Substitutions in a nanobody against an Embleya PpiC domain-containing protein

The target is a PpiC domain-containing protein from Embleya: MIDNSVTALGPGAPGGDDPGATMSDALEYHVLHIAVETESEGRAILDELARDPGRFGELARKRSKDPLSAAKGGDLGWGQEDDYADAFAEALVALRPGRVSDLVPAQYGFHIIKLVDTRPARHVDED

The starting nanobody, numbered sequentially along its chain, is: EVQLVESGGRLVRTGGSLRLSCAASGRTLSNFSMGWFRQAPGKEREVVAAISGNGRETWHADFVKGRFTISRDNAKNTVYLQMNSLKPEDTAVYYCAAWSVLGDDGFTFYWGQGTQVTVSS

Folding the sequences together gives this model.
Amino acid sequence: MIDNSVTALGPGAPGGDDPGATMSDALEYHVLHIAVETESEGRAILDELARDPGRFGELARKRSKDPLSAAKGGDLGWGQEDDYADAFAEALVALRPGRVSDLVPAQYGFHIIKLVDTRPARHVDED
Amino acid sequence: EVQLVESGGRLVRTGGSLRLSCAASGRTLSNFSMGWFRQAPGKEREVVAAISGNGRETWHADFVKGRFTISRDNAKNTVYLQMNSLKPEDTAVYYCAAWSVLGDDGFTFYWGQGTQVTVSS
């Protein structure tokens, strides 16, 4: 699903509560990650980050198995919740900006996720 | 069954140009990152260039910057490597890869069989 949020288009609710998540609830996330094959490698990286949180980009470049984002210090750019697999998205939305997740399982390995920032999804009539 | 098939590798002279292609079959890979790796005899495989699923994010290794350009055509499920100003040091087997780290496919990697590029003096 390319875009599941949006905009002032929603017809006025018939009084009372609208279905929850409206346009104001949609966020974009600036996400970094480190992908690793084993839990032990992931734990080692988390231990290093606990000692020096500023090393996320360096560790992504040296250790991550995602070649494109690794080359960019783990940077995945801006995305929305539904751009990610369920376990990844669940961990991501629980973070506050600046924070790093615990290990997040994937089909063939693990992620360590850092949320850099959030912003409102674009609030327009079209998309 | 996902298959990546590289083509276009051959012998070229120093300073020449070559375009590699990698066609994917078995499924659509438009949500996968794709890239080119190379391995010269006696050396470890190294990433040359990578491109995101939608084609908007690219990366090129410093040793090929300004000379090689990665691109993709999702309608053809194909990734390309345009190689210009080739040097003998570029001689290697070039491998196509596709990987996903974000969607429901999880942390999945596919590799092609490789295509030989040889650059003569």

All structures and binding outcomes here are computed predictions, with no measurements behind them.

What does Thr108 to Ile, in the binder's CDR3, do to predicted affinity? It raises it, and the variant becomes the working design. Thr108 only grazes target Gln107 and Tyr108, and Ile108 has no lasting contact. Nearby, however, binder Phe107 gains a backbone hydrogen bond with target Gln107, while binder Asp104 settles against target Ala85 and hydrogen-bonds to the Asp86 backbone. The benefit may come indirectly, through the shape of the loop.

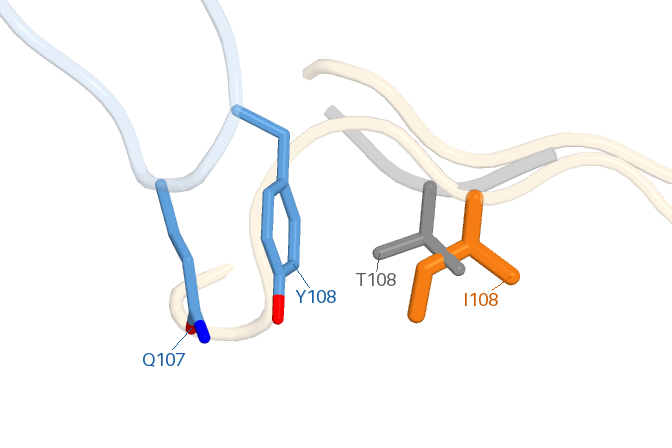
Thr108 to Ile, with the old side chain gray, the new one orange, and target Gln107 and Tyr108 blue. The close-ups each come from a single predicted structure, whose polar contacts are dashed; the text follows the consensus of the predictions, so the two can differ.

Imagine a binder that differs from the working design only by Asp104 to Leu in CDR3. How would its affinity compare? It is predicted to be far lower. Aspartate lies near the like charge of target Asp86, but also touches Ala85 and bonds to the Asp86 backbone. The leucine variant cannot be placed reliably, so a need for a polar side chain here is only an inference.

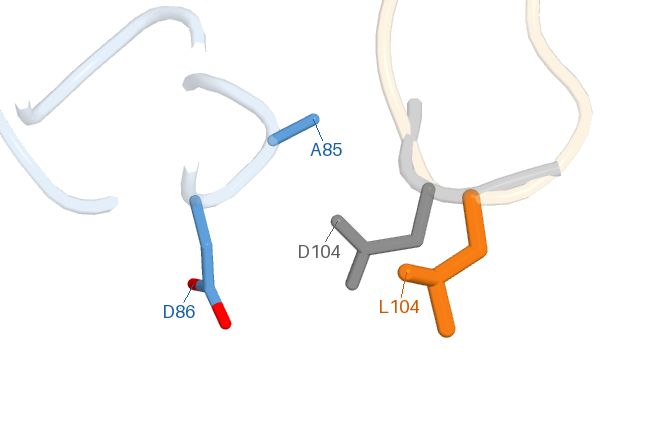
Asp104 to Leu, overlaid on the earlier pose, with target Ala85 and Asp86.

What's the binding verdict on Arg56 to Ser in CDR2? Unfavorable: predicted binding is weaker. Neither residue holds a steady contact with the target. Binder Asp104 loses its contacts with target Ala85 and Asp86, but how the effect reaches CDR3 is unexplained.

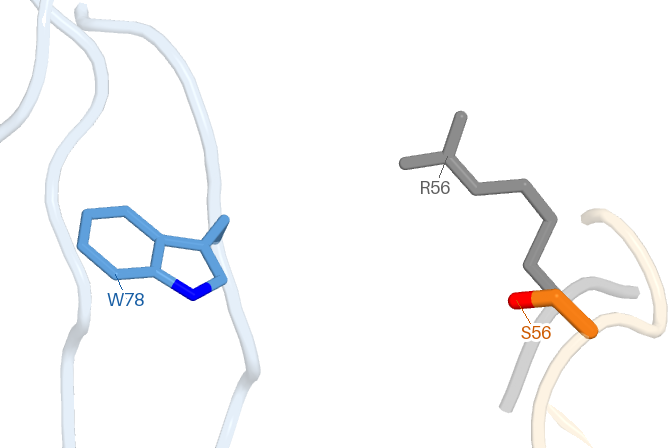
Arg56 to Ser, with target Trp78.

How do Trp99 to Ile, Asp104 to Met and Gly106 to Trp, all in CDR3, change binding? They erode predicted binding severely. In the working design, Trp99 hydrogen-bonds to target Asp66 and rests on Pro67 and Leu68, Asp104 meets target Ala85 and Asp86, and Gly106 brushes target Gln107. No dependable pose emerges for the variant, and the loss cannot be assigned to any one substitution.

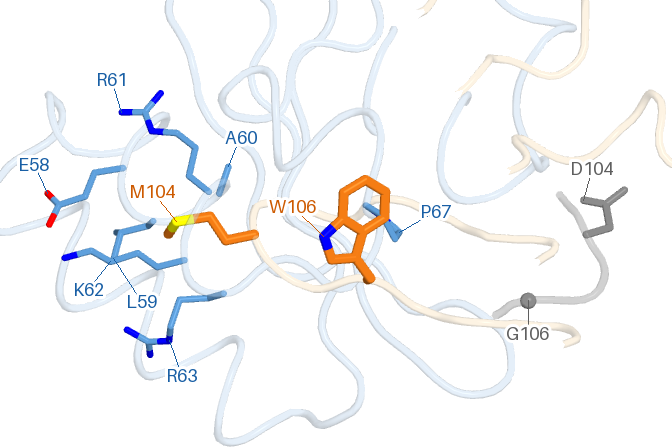
Asp104 to Met and Gly106 to Trp, overlaid on the earlier pose, with target Glu58 through Arg63 and Pro67.

Do Trp99 to Phe, Asp104 to Thr and Phe107 to Thr together improve affinity? No, predicted affinity drops steeply. Besides altering positions 99 and 104, this round removes a CDR3 ring that lies against target Ala35, Ala106, Tyr108, Gly109 and His111. Lost packing is a plausible cause, but there is no trustworthy model of the complex to confirm it.

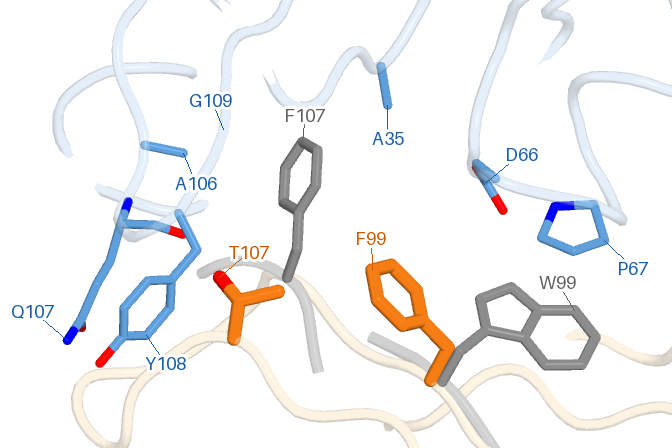
Phe107 to Thr and Trp99 to Phe, overlaid on the earlier pose, with target Ala35, Asp66, Pro67 and Ala106 through Gly109.

What does Trp99 to Phe alone do to predicted affinity? It lowers it greatly. Phenylalanine lacks the ring NH that lets tryptophan donate a hydrogen bond to target Asp66. It touches target His33, Ala35, Asp66 and Pro67 but leaves Leu68, and the binder shifts. Binder Val101 loses target Asp66 and its backbone bond to His111, while binder Leu102 loses target Leu76. An aromatic ring alone seems insufficient to seat this loop.

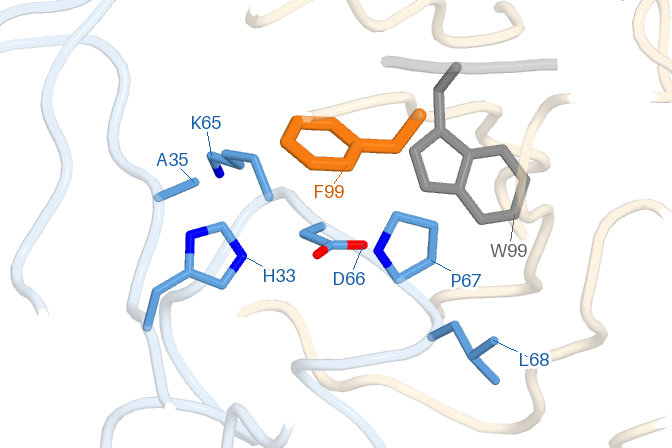
Trp99 to Phe, with target His33, Ala35 and Lys65 through Leu68.

Suppose the only change is Thr58 to Ile in CDR2. How would affinity compare? It is predicted to be higher, and Ile58 joins Ile108 in the working design. The Thr58 backbone hydrogen-bonds to target Lys72, whereas Ile58 merely skims Leu68 and Lys72. These contacts do not explain the gain.

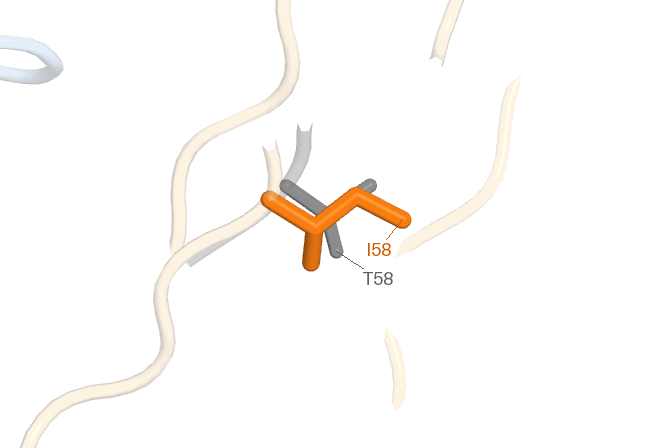
Thr58 to Ile, with no target residue close enough to draw.

What's the verdict on Ile108 to Arg in CDR3? Unfavorable: modelled binding is much weaker. Isoleucine has no steady target contact, and arginine only brushes target Tyr108. Next door, binder Phe107 loses its packing with target Ala106 and its backbone bond with Gln107, again suggesting that position 108 acts through its neighbor.

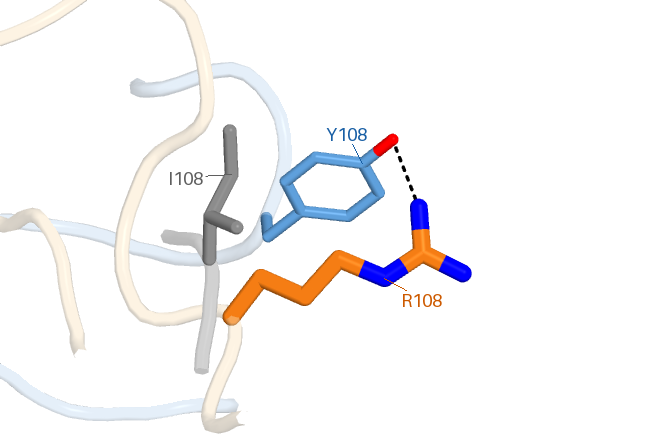
Ile108 to Arg, with target Tyr108.

How do Ser33 to Val, Arg56 to Asn and Trp99 to Ile, one in each CDR, change binding? They sharply erode predicted binding. Val33 presses on target Leu68, which serine hardly reaches, but Asn56 gives up a salt bridge that Arg56 now makes with target Glu126. Ile99 touches target Asp66 and Pro67 without the hydrogen bond. The binder shifts, adding some packing but breaking the backbone bonds from its Val101 and Leu102 to target His111 and Ala85. The resemblance to Trp99 to Phe suggests a role for position 99 without isolating it.

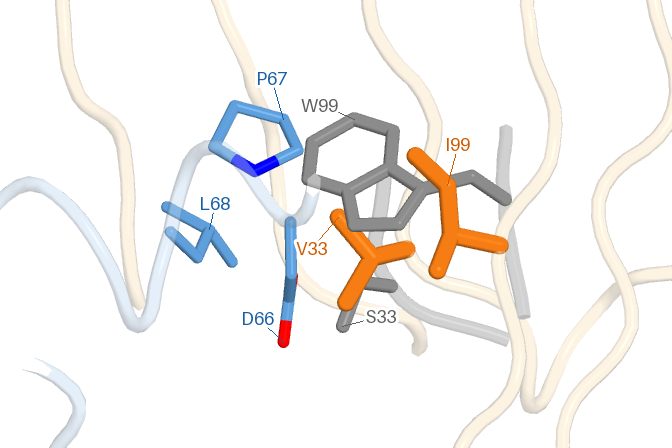
Trp99 to Ile and Ser33 to Val, with target Asp66, Pro67 and Leu68.

Does Phe107 to Thr on its own improve affinity? No, computed affinity falls a long way, and no reliable pose is found. Small, polar threonine probably cannot cover the patch that the ring spans, from target Ala35 across Ala106, Tyr108 and Gly109 to His111.

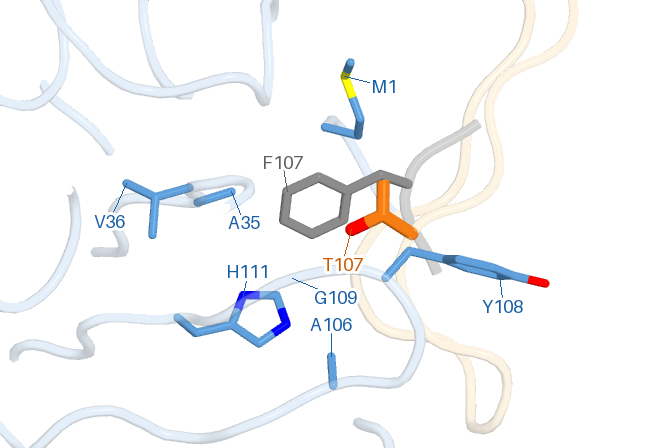
Phe107 to Thr, with target residues including Ala35, Ala106, Tyr108, Gly109 and His111.

What do Ser33 to Val, Ala50 to Met and Trp99 to Ile do to predicted affinity? They lower it greatly. All three original residues border target Leu68, Ser33 only lightly. Methionine might crowd that spot, and isoleucine cannot keep the hydrogen bond to target Asp66, but the variant's placement is too uncertain to test either idea.

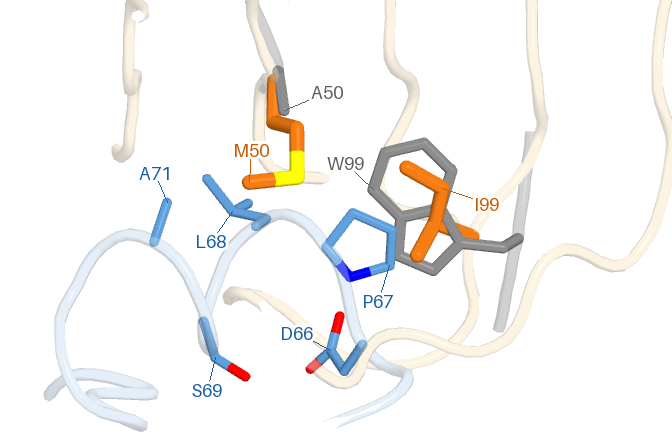
Trp99 to Ile and Ala50 to Met, overlaid on the earlier pose, with target Asp66 through Ser69 and Ala71.

Picture the working design with Val101 to Asn, Leu102 to Asn and Asp104 to Val in CDR3. How would affinity compare? It is expected to be far lower. Val101 sits against target Asp66, Leu102 against the hydrophobic cluster of target Leu76, Tyr84 and Phe88, and Asp104 against target Ala85. Polar asparagine likely suits that cluster poorly, though the variant has no dependable pose and the three effects cannot be separated.

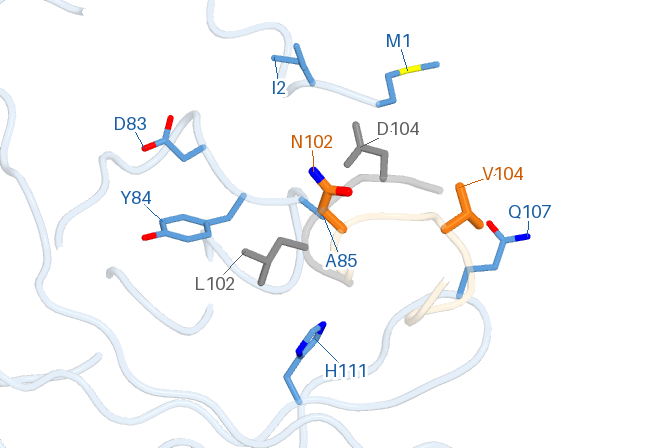
Leu102 to Asn and Asp104 to Val, overlaid on the earlier pose, with target residues including Asp83, Tyr84 and Ala85.

What's the verdict on Arg56 to Lys and Trp59 to Met in CDR2, with Gly106 to Glu in CDR3? Unfavorable: predicted binding weakens. Lys56 keeps the charge but not the salt bridge to target Glu126, and Met59 retains target Ala71 but loses Lys72. Glu106 gains packing with target Ala106 and a hydrogen bond to His111, yet binder Val101 loses its own bond to that histidine, and binder Leu102 loses target Leu76 and Ala85. The new contacts may come at the expense of existing ones.

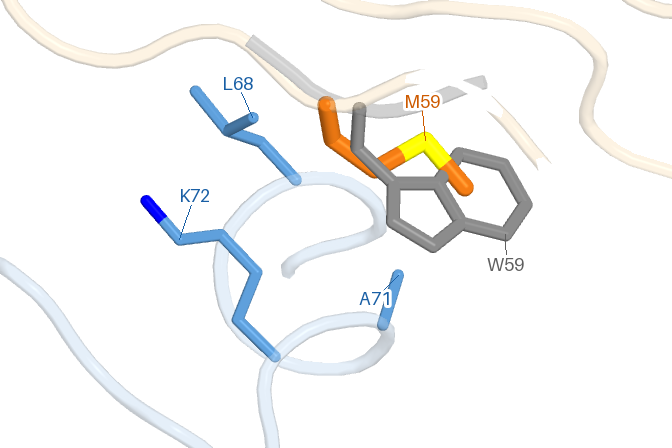
Trp59 to Met, with target Leu68, Ala71 and Lys72.

How does Phe107 to Leu change binding? It erodes modelled binding severely. Leucine leaves the ring's patch for target Glu37 and Lys65, and the backbone hydrogen bond moves from target Gln107 to Tyr108. Hydrophobicity without the ring's flat shape appears not to be enough.

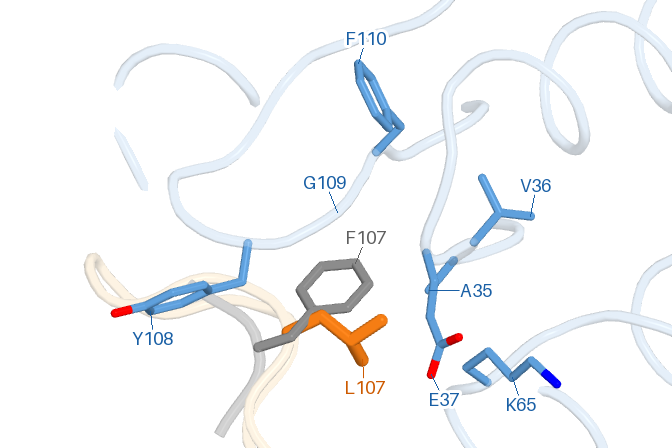
Phe107 to Leu, with target residues including Ala35, Glu37, Lys65 and Tyr108.

Do Glu57 to Asp in CDR2, with Asp105 to Glu and Phe109 to Tyr in CDR3, improve affinity? Yes, predicted affinity improves, and all three enter the working design. The shorter Asp57 keeps the salt bridge to target Lys72 and adds packing against Leu68. Tyr109 trades contact with target Pro67 for packing on Lys65 and a hydrogen bond to its backbone, presumably through the new hydroxyl. Residue 105 grazes target Gln107 and Tyr108 either way. This round alone cannot apportion the credit.

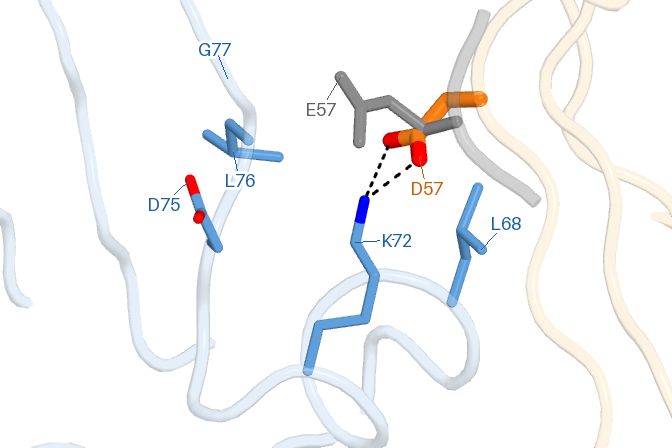
Glu57 to Asp, with target Leu68, Lys72 and Asp75 through Gly77.

What does Phe107 to Gln do to predicted affinity? It lowers it greatly. Glutamine hydrogen-bonds to the backbone of target Val36 and Phe110 and still touches Tyr108 and Gly109, but loses Ala35, Ala106 and His111. Its own backbone pairs with target Tyr108 instead of Gln107. The added hydrogen bonds apparently cannot replace the ring's broad packing.

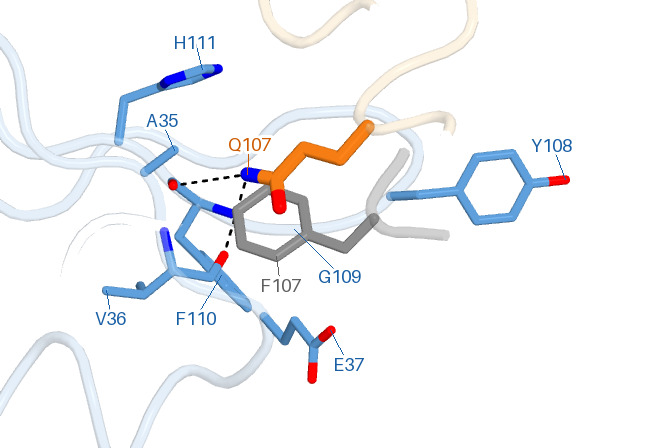
Phe107 to Gln, with target Ala35 through Glu37 and Tyr108 through His111.

Imagine only Glu105 to Asp, which restores the starting residue. How would affinity compare? It is predicted to be roughly unchanged, and the working design keeps Glu105. Both acids make only glancing contact with target Gln107 and Tyr108. The earlier gain therefore probably comes from binder Asp57, Tyr109 or both.

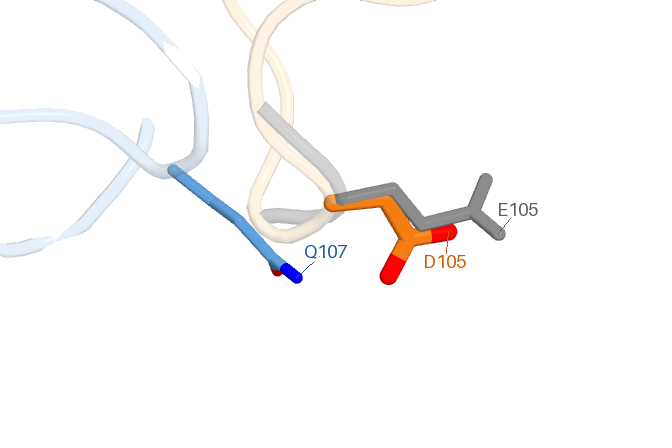
Glu105 to Asp, with target Gln107.

What's the binding verdict on Phe107 to Ile? Unfavorable: predicted binding is far weaker. Of the ring's packing partners, isoleucine keeps only target Ala35 and Gly109, and its backbone bond switches from target Gln107 to Tyr108. Binder Trp59 also loses target Lys72, and binder Trp99 loses target Leu68, so a poor fit here may unsettle the wider interface.

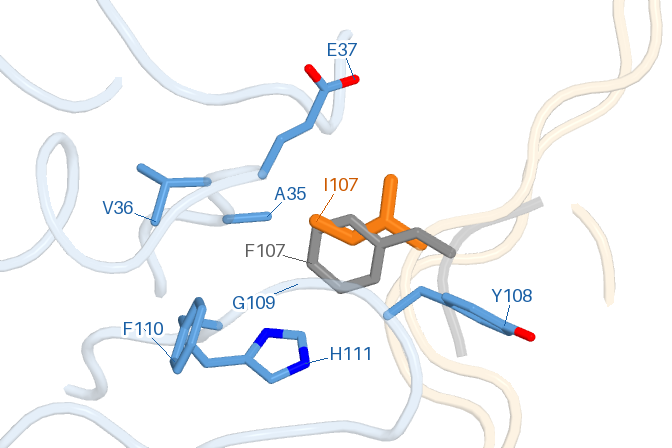
Phe107 to Ile, with target Ala35 through Glu37 and Tyr108 through His111.

The best design overall carries Glu57 to Asp, Thr58 to Ile, Asp105 to Glu, Thr108 to Ile and Phe109 to Tyr. It is predicted to bind far better than the starting nanobody, and its interface is modelled with confidence.

Its sequence is: EVQLVESGGRLVRTGGSLRLSCAASGRTLSNFSMGWFRQAPGKEREVVAAISGNGRDIWHADFVKGRFTISRDNAKNTVYLQMNSLKPEDTAVYYCAAWSVLGDEGFIYYWGQGTQVTVSS

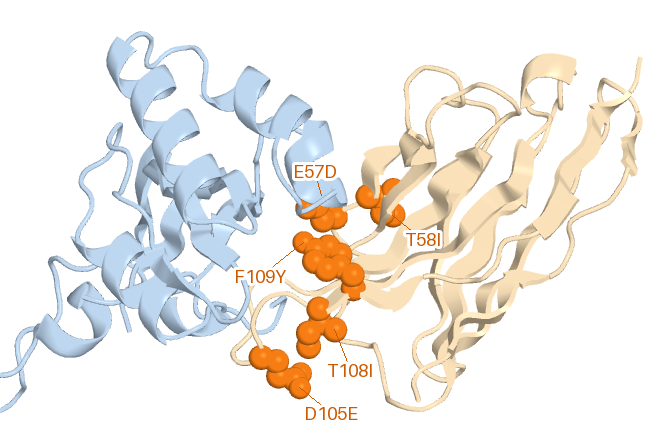
The whole final complex, with the target pale blue, the binder pale orange and side chains that differ from the start as orange spheres.

Against this target, the predictions favor a binder anchored by two CDR3 aromatics. Position 99 wants tryptophan, which both hydrogen-bonds to target Asp66 and covers Pro67 and Leu68. Position 107 wants phenylalanine across target Ala35, Ala106, Tyr108, Gly109 and His111, where Thr, Leu, Gln and Ile all fare far worse. Between them, the favored design keeps binder Val101 against target Asp66 and hydrophobic Leu102 against target Leu76, Tyr84 and Phe88, though neither is varied alone.

Around that core, the models favor Asp57, an acid beside target Lys72, together with Tyr109, a hydrogen-bond donor near the backbone of target Lys65. They retain binder Phe37, Ala50 and Trp59 along the target's helical stretch from Pro67 to Lys72, and prefer isoleucine at binder positions 58 and 108 despite little direct contact. Either acid serves at 105. The predictions argue against shrinking either anchor, placing leucine at 104, arginine at 108 or serine at 56, and gaining new contacts at the cost of CDR3's backbone hydrogen bonds to the target.